A helical surface that mixes acidic and greasy side chains poses a double problem: a binder has to cover the hydrocarbon without leaving a carboxylate buried and unpaired. The site here was of that kind, on a CarD-like/TRCF RNAP-interacting domain-containing protein from Slackia, and the binder was a nanobody. Nothing was measured; all structures and effects came from a structure prediction model.

Target: MFHQFDKVVYANYGACTITETDAHVSFGGGSEKTYYVLSPSSKRGGTVYVPVDHEDLMTPVINRTEALSLIESIDLIATDDFNDANSKTVEEHFKSRLRQCDCATAICVLKTMRERITEQKRKKRLPSSMYTRLFDQANHRVLSELSAALEIEEDEVVQFIVAHNRDANA

Starting nanobody: QVQLVESGGGLVQAGGSLRLSCAASGSTSSIRRMGWYRQAPGKERELVAAIAVFVNITYYADSVKGRFTISRDNAKNTVYLQMNSLKPEDTAVYYCAAKSGAYGFRYWGQGTQVTVSS

Predicted structure:
């Protein structure tokens, strides 16, 4: 299914590179199992092990053409107006959406959290820590995947989008 | 250059259906978004539906959600607008549009008339 050096998105790690496809490891003295070994692209580093029977939790990083089409289509992505009196219900809703491993959905969450935080600030309220955490999670996913797809540094992604879309909207 | 040719318009009774087609030809590999606009007499042209070419993103105006479906045939560079449960208010000239490269919608079809009678 996946091969060495494929780029994938997994869980909260954002874009990763597969370094091994068939690592045989025994954790905690249990029976040996077979894993994909992932290296997150972020400068934070680390090594992530994904059981080969959980490969459906990994999604290929989009290619450059898809990335360009996505950033040109950000305006078409509606925000998610889900809300509830129980903040834990709101948090679980958006965490569930982010588990879909779809960059467009991450952008939906990102836009939604930015909008809600901006509204809180306009009303002179402190930003919700829950909205801020969801924003950061969505933002990390979007920046790391676009960084990988466009082959640029994560801190260059926002400027790239702004410049690209300014020309696209001229 | 890109040429867009619409087809499938016509006269239909309220509650009926029509399927519009828009075939793109020419330098089509750079098209990243296609869409349908409509313009009724005396009204401004409005975006009805849009579809991104390489990612799974679609847009629908509120007035058509649940009734219209936009789709694309990658092999034929053709976009479709399935219009169900048509209302007299849907009467308009429908235009296909395409966005290529870094610029906004740059290519327009000639339009096809849709008329919905009571």
């Amino acid at each position: 299914m996946f091969h060495q050096f494929d780029k994938v998105v997994y869980a909260n790690y954002g874009a990763c590179t597969i370094t091994e496809t068939d690592a045989h490891v025994s954790f905690g003295g249990g029976s040996e199992k077979t894993y994909y070994v992932l290296s997150p692209s972020s400068k934070r580093g680390g090594t992530v092990y994904v059981p080969v029977d959980h490969e459906d939790l990994m999604t290929p990083v989009i290619n450059r053409t898809e990335a360009l089409s996505l950033i040109e289509s950000i305006d078409l992505i509606a925000t998610d107006d889900f809300n509830d009196a129980n903040s834990k219900t709101v948090e679980e809703h958006f965490k569930s959406r982010l588990r879909q491993c779809d960059c467009a959905t991450a952008i939906c969450v990102l836009k939604t959290m930015r909008e809600r935080i901006t509204e809180q600030k306009r009303k002179k309220r402190l930003p919700s820590s829950m909205y801020t955490r969801l924003f950061d999670q969505a933002n990390h996913r979007v920046l790391s995947e676009l960084s990988a797809a466009l082959e640029i540094e994560e801190d260059e992604v926002v400027q790239f989008i702004v410049a690209h879309n300014r020309d696209a909207n001229a | 250059q890109v040429q867009l040719v619409e087809s499938g318009g016509g006269l239909v009774q309220a509650g009926g259906s029509l399927r519009l087609s828009c075939a793109a030809s020419g330098s089509t590999s750079s098209i990243r978004r296609m869409g349908w606009y409509r313009q009724a007499p005396g009204k401004e042209r409005e975006l009805v539906a849009a579809i991104a070419v390489f990612v799974n993103i679609t847009y629908y105006a509120d007035s058509v959600k649940g009734r219209f479906t936009i789709s694309r045939d990658n092999a034929k560079n053709t976009v479709y607008l399935q219009m169900n449960s048509l209302k007299p208010e849907d009467t308009a000239v429908y235009y296909c549009a395409a966005k290529s490269g870094a610029y906004g919608f740059r290519y327009w079809g000639q339009g096809t008339q849709v008329t919905v009678s009571s």

Numbering is sequential along each chain. Initially, the binder's CDR1 arginines, Arg32 and Arg33, paired with target Glu72 and Asp75. CDR2 lay along the target from Thr65 to Ile77, while CDR3 reached target Ala168. Each variant was compared with the template, the best design up to that point.

The mutant V55G+A102W+G104E had greatly diminished predicted binding, with no reliable pose. Binder Val55 had covered target Glu66, Ser69 and Leu70, which glycine lacks the side chain to do. Binder Ala102 and Gly104 had made backbone hydrogen bonds to target Ala168, perhaps leaving little room for bulk.

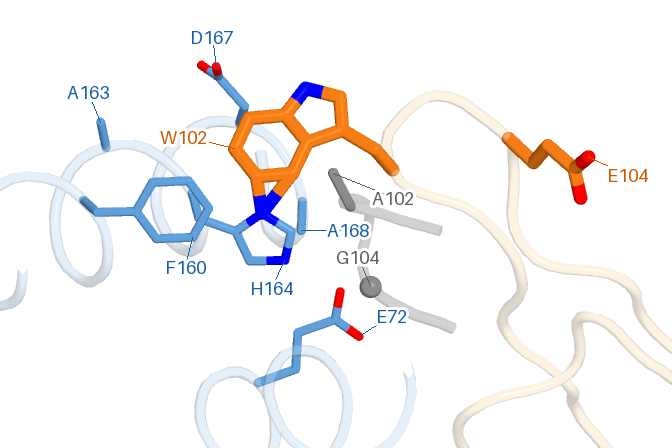
A102W+G104E (old side chains gray, new orange) near target Glu72, His164 and Ala168 (blue). Here and below, any dashes link polar atoms that lie close in one sampled model; only those that persist from model to model count as bonds in the text.

By the model's reckoning, R32K+V55P+Y103L was a much weaker binder. It could not be placed confidently. Lysine kept the charge that had paired with target Glu72, but proline may have distorted CDR2. Binder Tyr103 had only grazed the target.

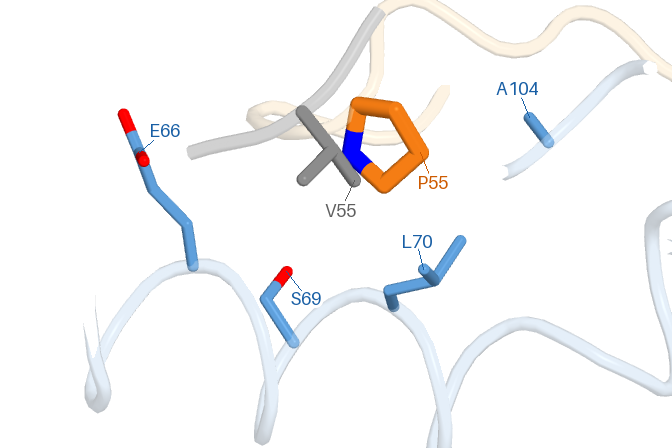
V55P beside target Glu66, Ser69 and Leu70.

R33K+F54L+A102K was expected to weaken the complex, and its position was uncertain. Binder Arg33 had bonded to both Asp75 and the Glu72 backbone on the target, a double job that suits guanidinium better than lysine's single amine. Binder Phe54 also lost the ring that had covered target Thr65, Glu66 and Ser69.

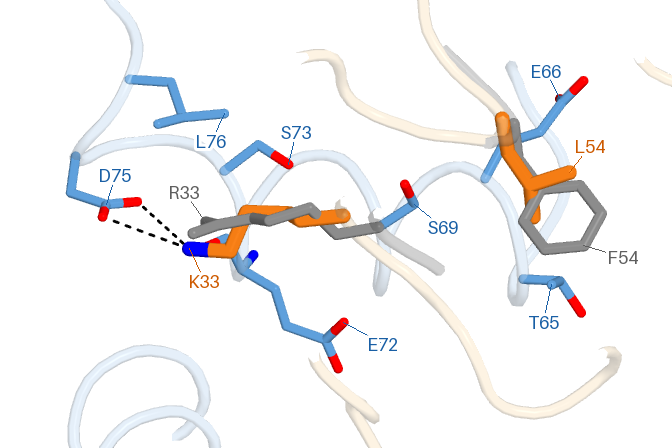
R33K+F54L with target Thr65, Ser69, Glu72 and Asp75.

With R32H+F54I+I57M+Y103K installed, the nanobody was predicted to be far inferior. Three contact residues changed together, including binder Ile57, which had rested on target Ser73, Leu76, Ile77 and Ala104. Without a dependable pose, no single culprit emerged.

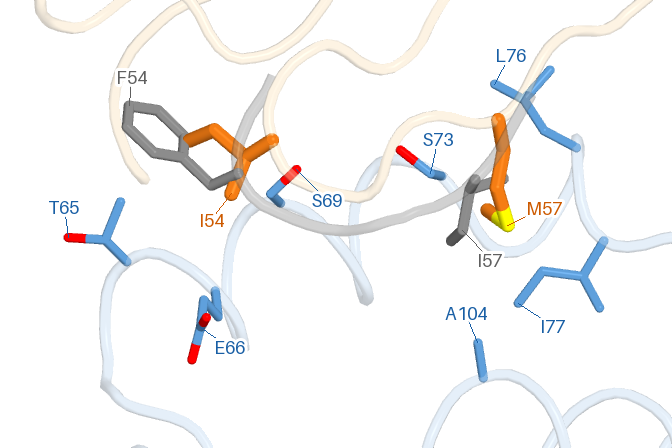
I57M+F54I with target Thr65, Ser69, Leu76 and Ile77.

Predicted binding was diminished for R32S+V55H+A102H, which gave no settled complex. Serine was probably too short to cover target Leu68 as Arg32 had, and the histidines put polar rings where small hydrocarbon side chains had packed.

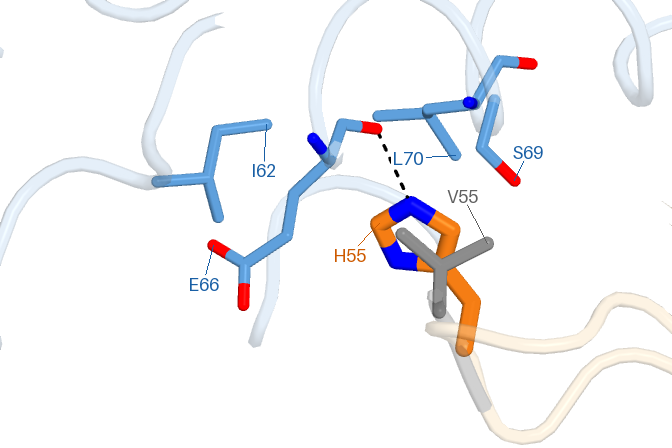
V55H near target Glu66, Ser69 and Leu70.

The model rated R32L+A102L a much stronger binder, and it became the template. Binder Leu32 gave up the salt bridge but packed against target Leu68, Ser69 and Glu72, and its backbone bonded to Ser69. Binder Leu102 left target Ala168 for Leu68, Phe160 and His164, with a backbone bond to the histidine. Binder Lys99 now paired with Glu72, and Phe54 gained a backbone bond to Ser69. The two leucines seemed to bury a hydrophobic patch together, though their contributions were not separated.

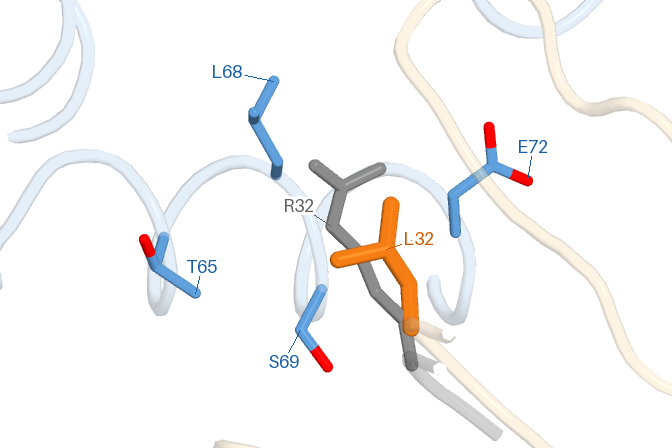
R32L against target Leu68, Ser69 and Glu72.

I57L+G101N+L102S+Y103R was expected to loosen the complex. Binder Ser102 kept none of the leucine's steady contacts, and Leu57 held target Ser73 and Ile77 but lost Leu76 and Ala104. Binder Asn101 and Arg103 merely brushed the surface, so lost hydrophobic packing was the likeliest cause.

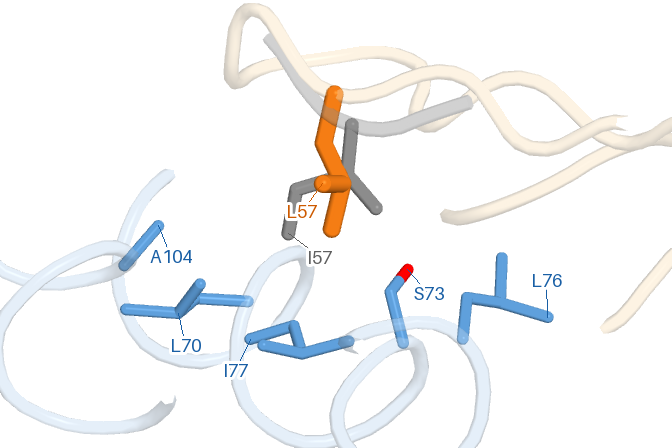
I57L with target Ser73, Leu76 and Ile77.

Carrying L32Q+Y59W, the binder came out far inferior in the prediction, with no trustworthy pose. Glutamine put a polar amide where leucine had covered target Leu68, and tryptophan enlarged the ring that had rested on target Leu76. Either could have been responsible.

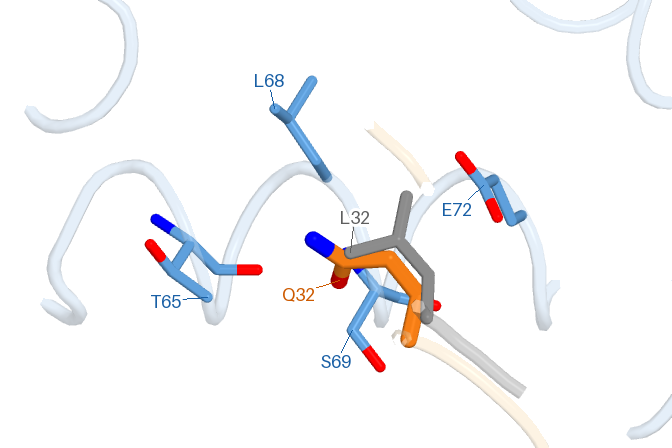
L32Q beside target Leu68, Ser69 and Glu72.

The mutant L32D+F54L+I57V+G104K showed sharply reduced predicted binding and no clear docking. Aspartate at binder position 32 would have faced target Glu72, suggesting repulsion, while both CDR2 mutations trimmed packing side chains.

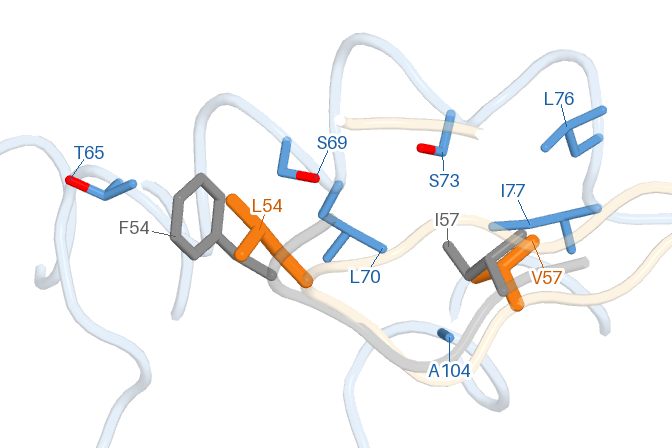
I57V+F54L with target Thr65, Ser69, Leu76 and Ile77.

By the model's estimate, Y59F+K99L+Y103W+R106L was a far weaker binder, again without a reliable placement. It stripped two positive charges from CDR3, including Lys99, the salt-bridge partner of target Glu72. That plausibly mattered more than losing the hydroxyl of binder Tyr59.

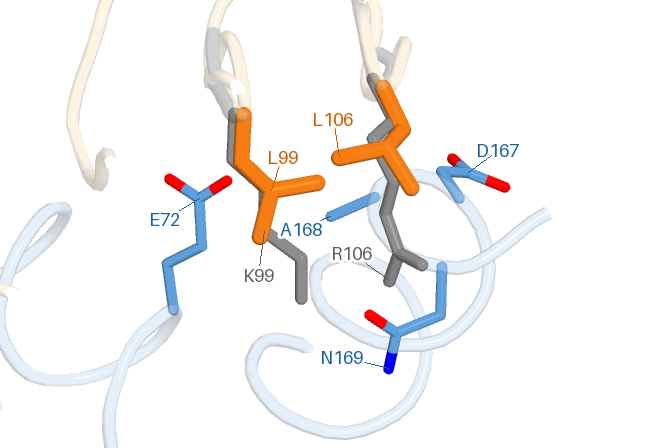
K99L+R106L near target Glu72, Asp167 and Asn169.

R33K+F54L+L102Q+Y103N was expected to weaken the complex severely, and no convincing pose formed. It repeated an earlier pair of mutations at the helix and also made binder position 102 polar, where leucine had met target Leu68 and Phe160.

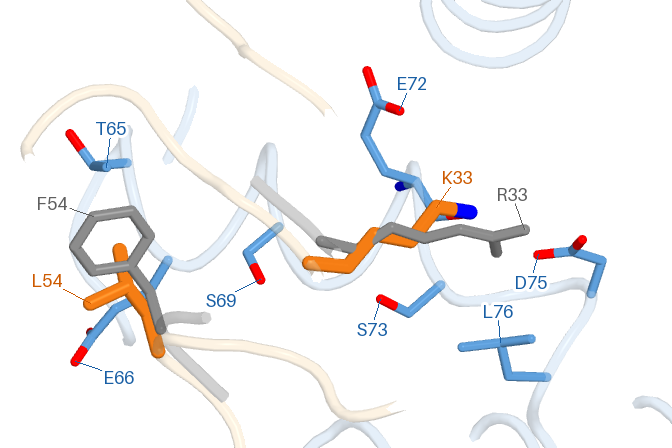
R33K+F54L beside target Glu66, Ser69, Glu72 and Asp75.

With L32P+F54Y+K99S+G104E in place, the modelled binder was far inferior and could not be positioned reliably. Proline may have disturbed the CDR1 backbone that bonded to target Ser69. Near target Glu72, the binder also lost a positive charge and gained a negative one.

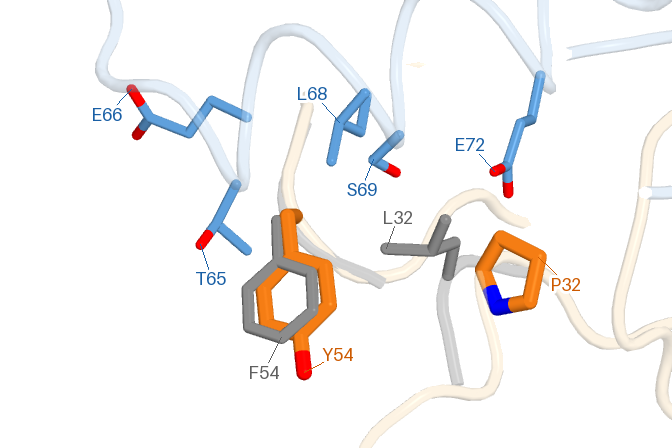
F54Y+L32P with target Thr65, Leu68, Ser69 and Glu72.

The mutant I57V+T58S+Y59W+R106F roughly preserved predicted binding, and the template stayed. Binder Val57 still packed on target Leu76 and Ile77, and Trp59 on Leu76. Positions 58 and 106 remained peripheral, and binder Leu102 lost its bond to target His164. Since Y59W was tolerated here, L32Q became the likelier cause of that pair's earlier failure.

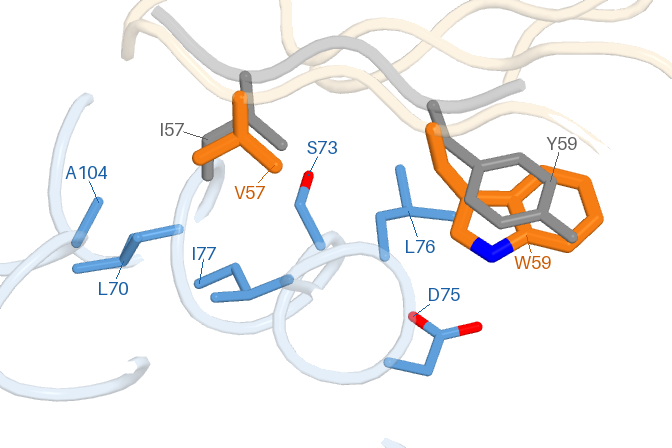
I57V+Y59W with target Ser73, Leu76 and Ile77.

The model judged I31L+V53L+Y103P a stronger binder, making it the new template. Binder Pro103 packed on target His164, which tyrosine had only skimmed, and the backbone bond to His164 passed from binder Leu102 to Gly104. Binder Leu31 made no steady contact and Leu53 hardly any. Proline may have set the loop in a favorable shape, but it was not tested alone.

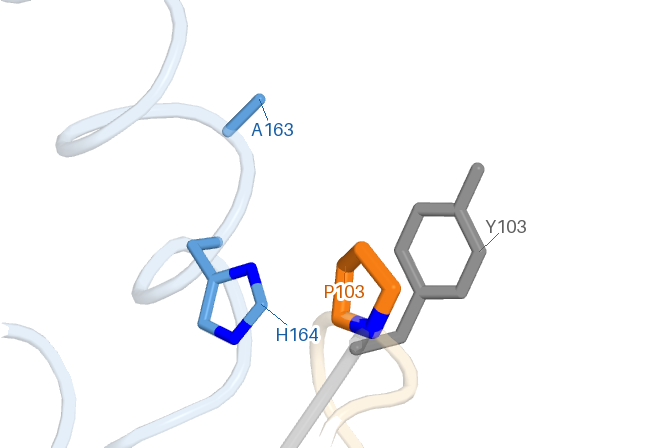
Y103P beside target Ala163 and His164.

F54Y+I57V+K99R+G101N was expected to strengthen the complex further, and was carried forward. Binder Arg99 kept lysine's packing and salt bridge with target Glu72 and added a bond to its backbone. Binder Arg106 also paired with Glu72, while Gly104 released His164. Tyr54 kept the old contacts, Val57 held target Leu76 and Ile77, and Asn101 stayed marginal. Better pairing of Glu72 was the most plausible gain.

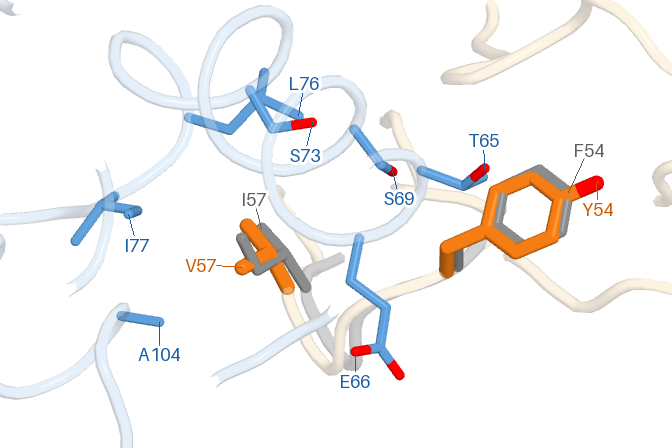
I57V+F54Y with target Thr65, Ser69, Leu76 and Ile77.

With V55I+R99I+S100V installed, the nanobody was predicted to be inferior. Binder Ile55 kept valine's contacts and Val100 made no steady ones. Ile99 still lay against target Glu72 but could form neither polar bond, the probable cost. Binder Leu32 also lost its packing on Glu72, and Leu53 and Tyr54 their backbone bonds to target Ser69.

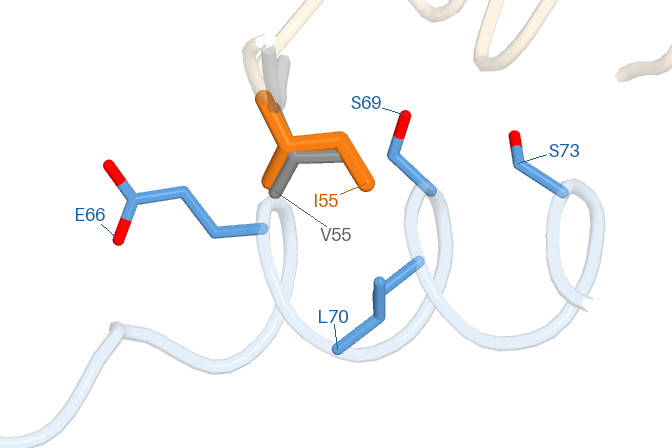
V55I with target Glu66, Ser69 and Leu70.

For L32K+R33Y+Y54F+V57P, predicted binding fell steeply and the pose was uncertain. Tyrosine could not replace binder Arg33's salt bridge to target Asp75, lysine put charge beside target Leu68, and proline may have bent CDR2.

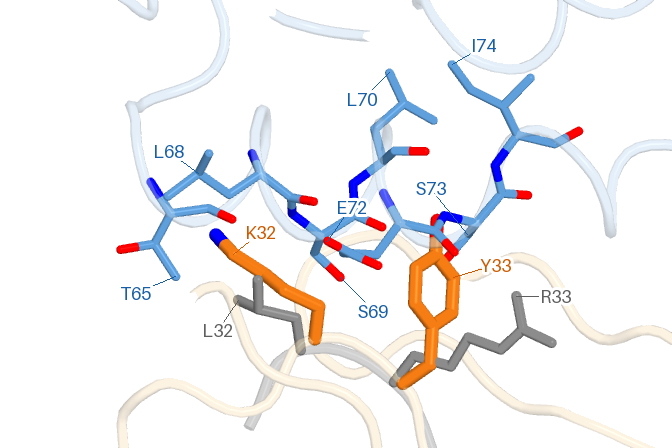
R33Y+L32K laid onto the earlier design's pose, with target Leu68, Ser69 and Glu72.

The best design overall was I31L+R32L+V53L+F54Y+I57V+K99R+G101N+A102L+Y103P, predicted to bind far better than the start, with a confident interface.

Final nanobody: QVQLVESGGGLVQAGGSLRLSCAASGSTSSLLRMGWYRQAPGKERELVAAIALYVNVTYYADSVKGRFTISRDNAKNTVYLQMNSLKPEDTAVYYCAARSNLPGFRYWGQGTQVTVSS

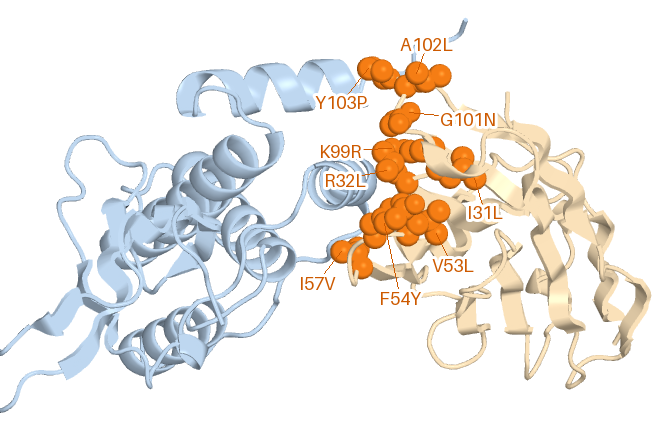
The final complex, target pale blue and binder pale orange, with side chains that differ from the start as orange spheres.

Taken together, the predictions favored hydrocarbon over the target's greasy patches and arginine at its acids. On the binder, that meant leucine at 32 against target Leu68, Arg33 for Asp75, and Arg99 supported by Arg106 for Glu72. CDR2 did best with an aromatic ring at 54, valine at 55, a β-branched residue at 57 and an aromatic at 59, covering the target from Thr65 to Ile77 and making backbone bonds to Ser69. In CDR3, Pro103 packed on target His164 and Gly104 bonded to Ala168. Leu102 arrived with the largest gain, though it was not among the final design's main contacts.

The predictions disfavored polar residues at binder positions 32 and 102, loss of the positive charge at 99, replacement of Arg33 or Gly104, and proline at 32, 55 or 57. Every variant combined several mutations, so these preferences remained inferences.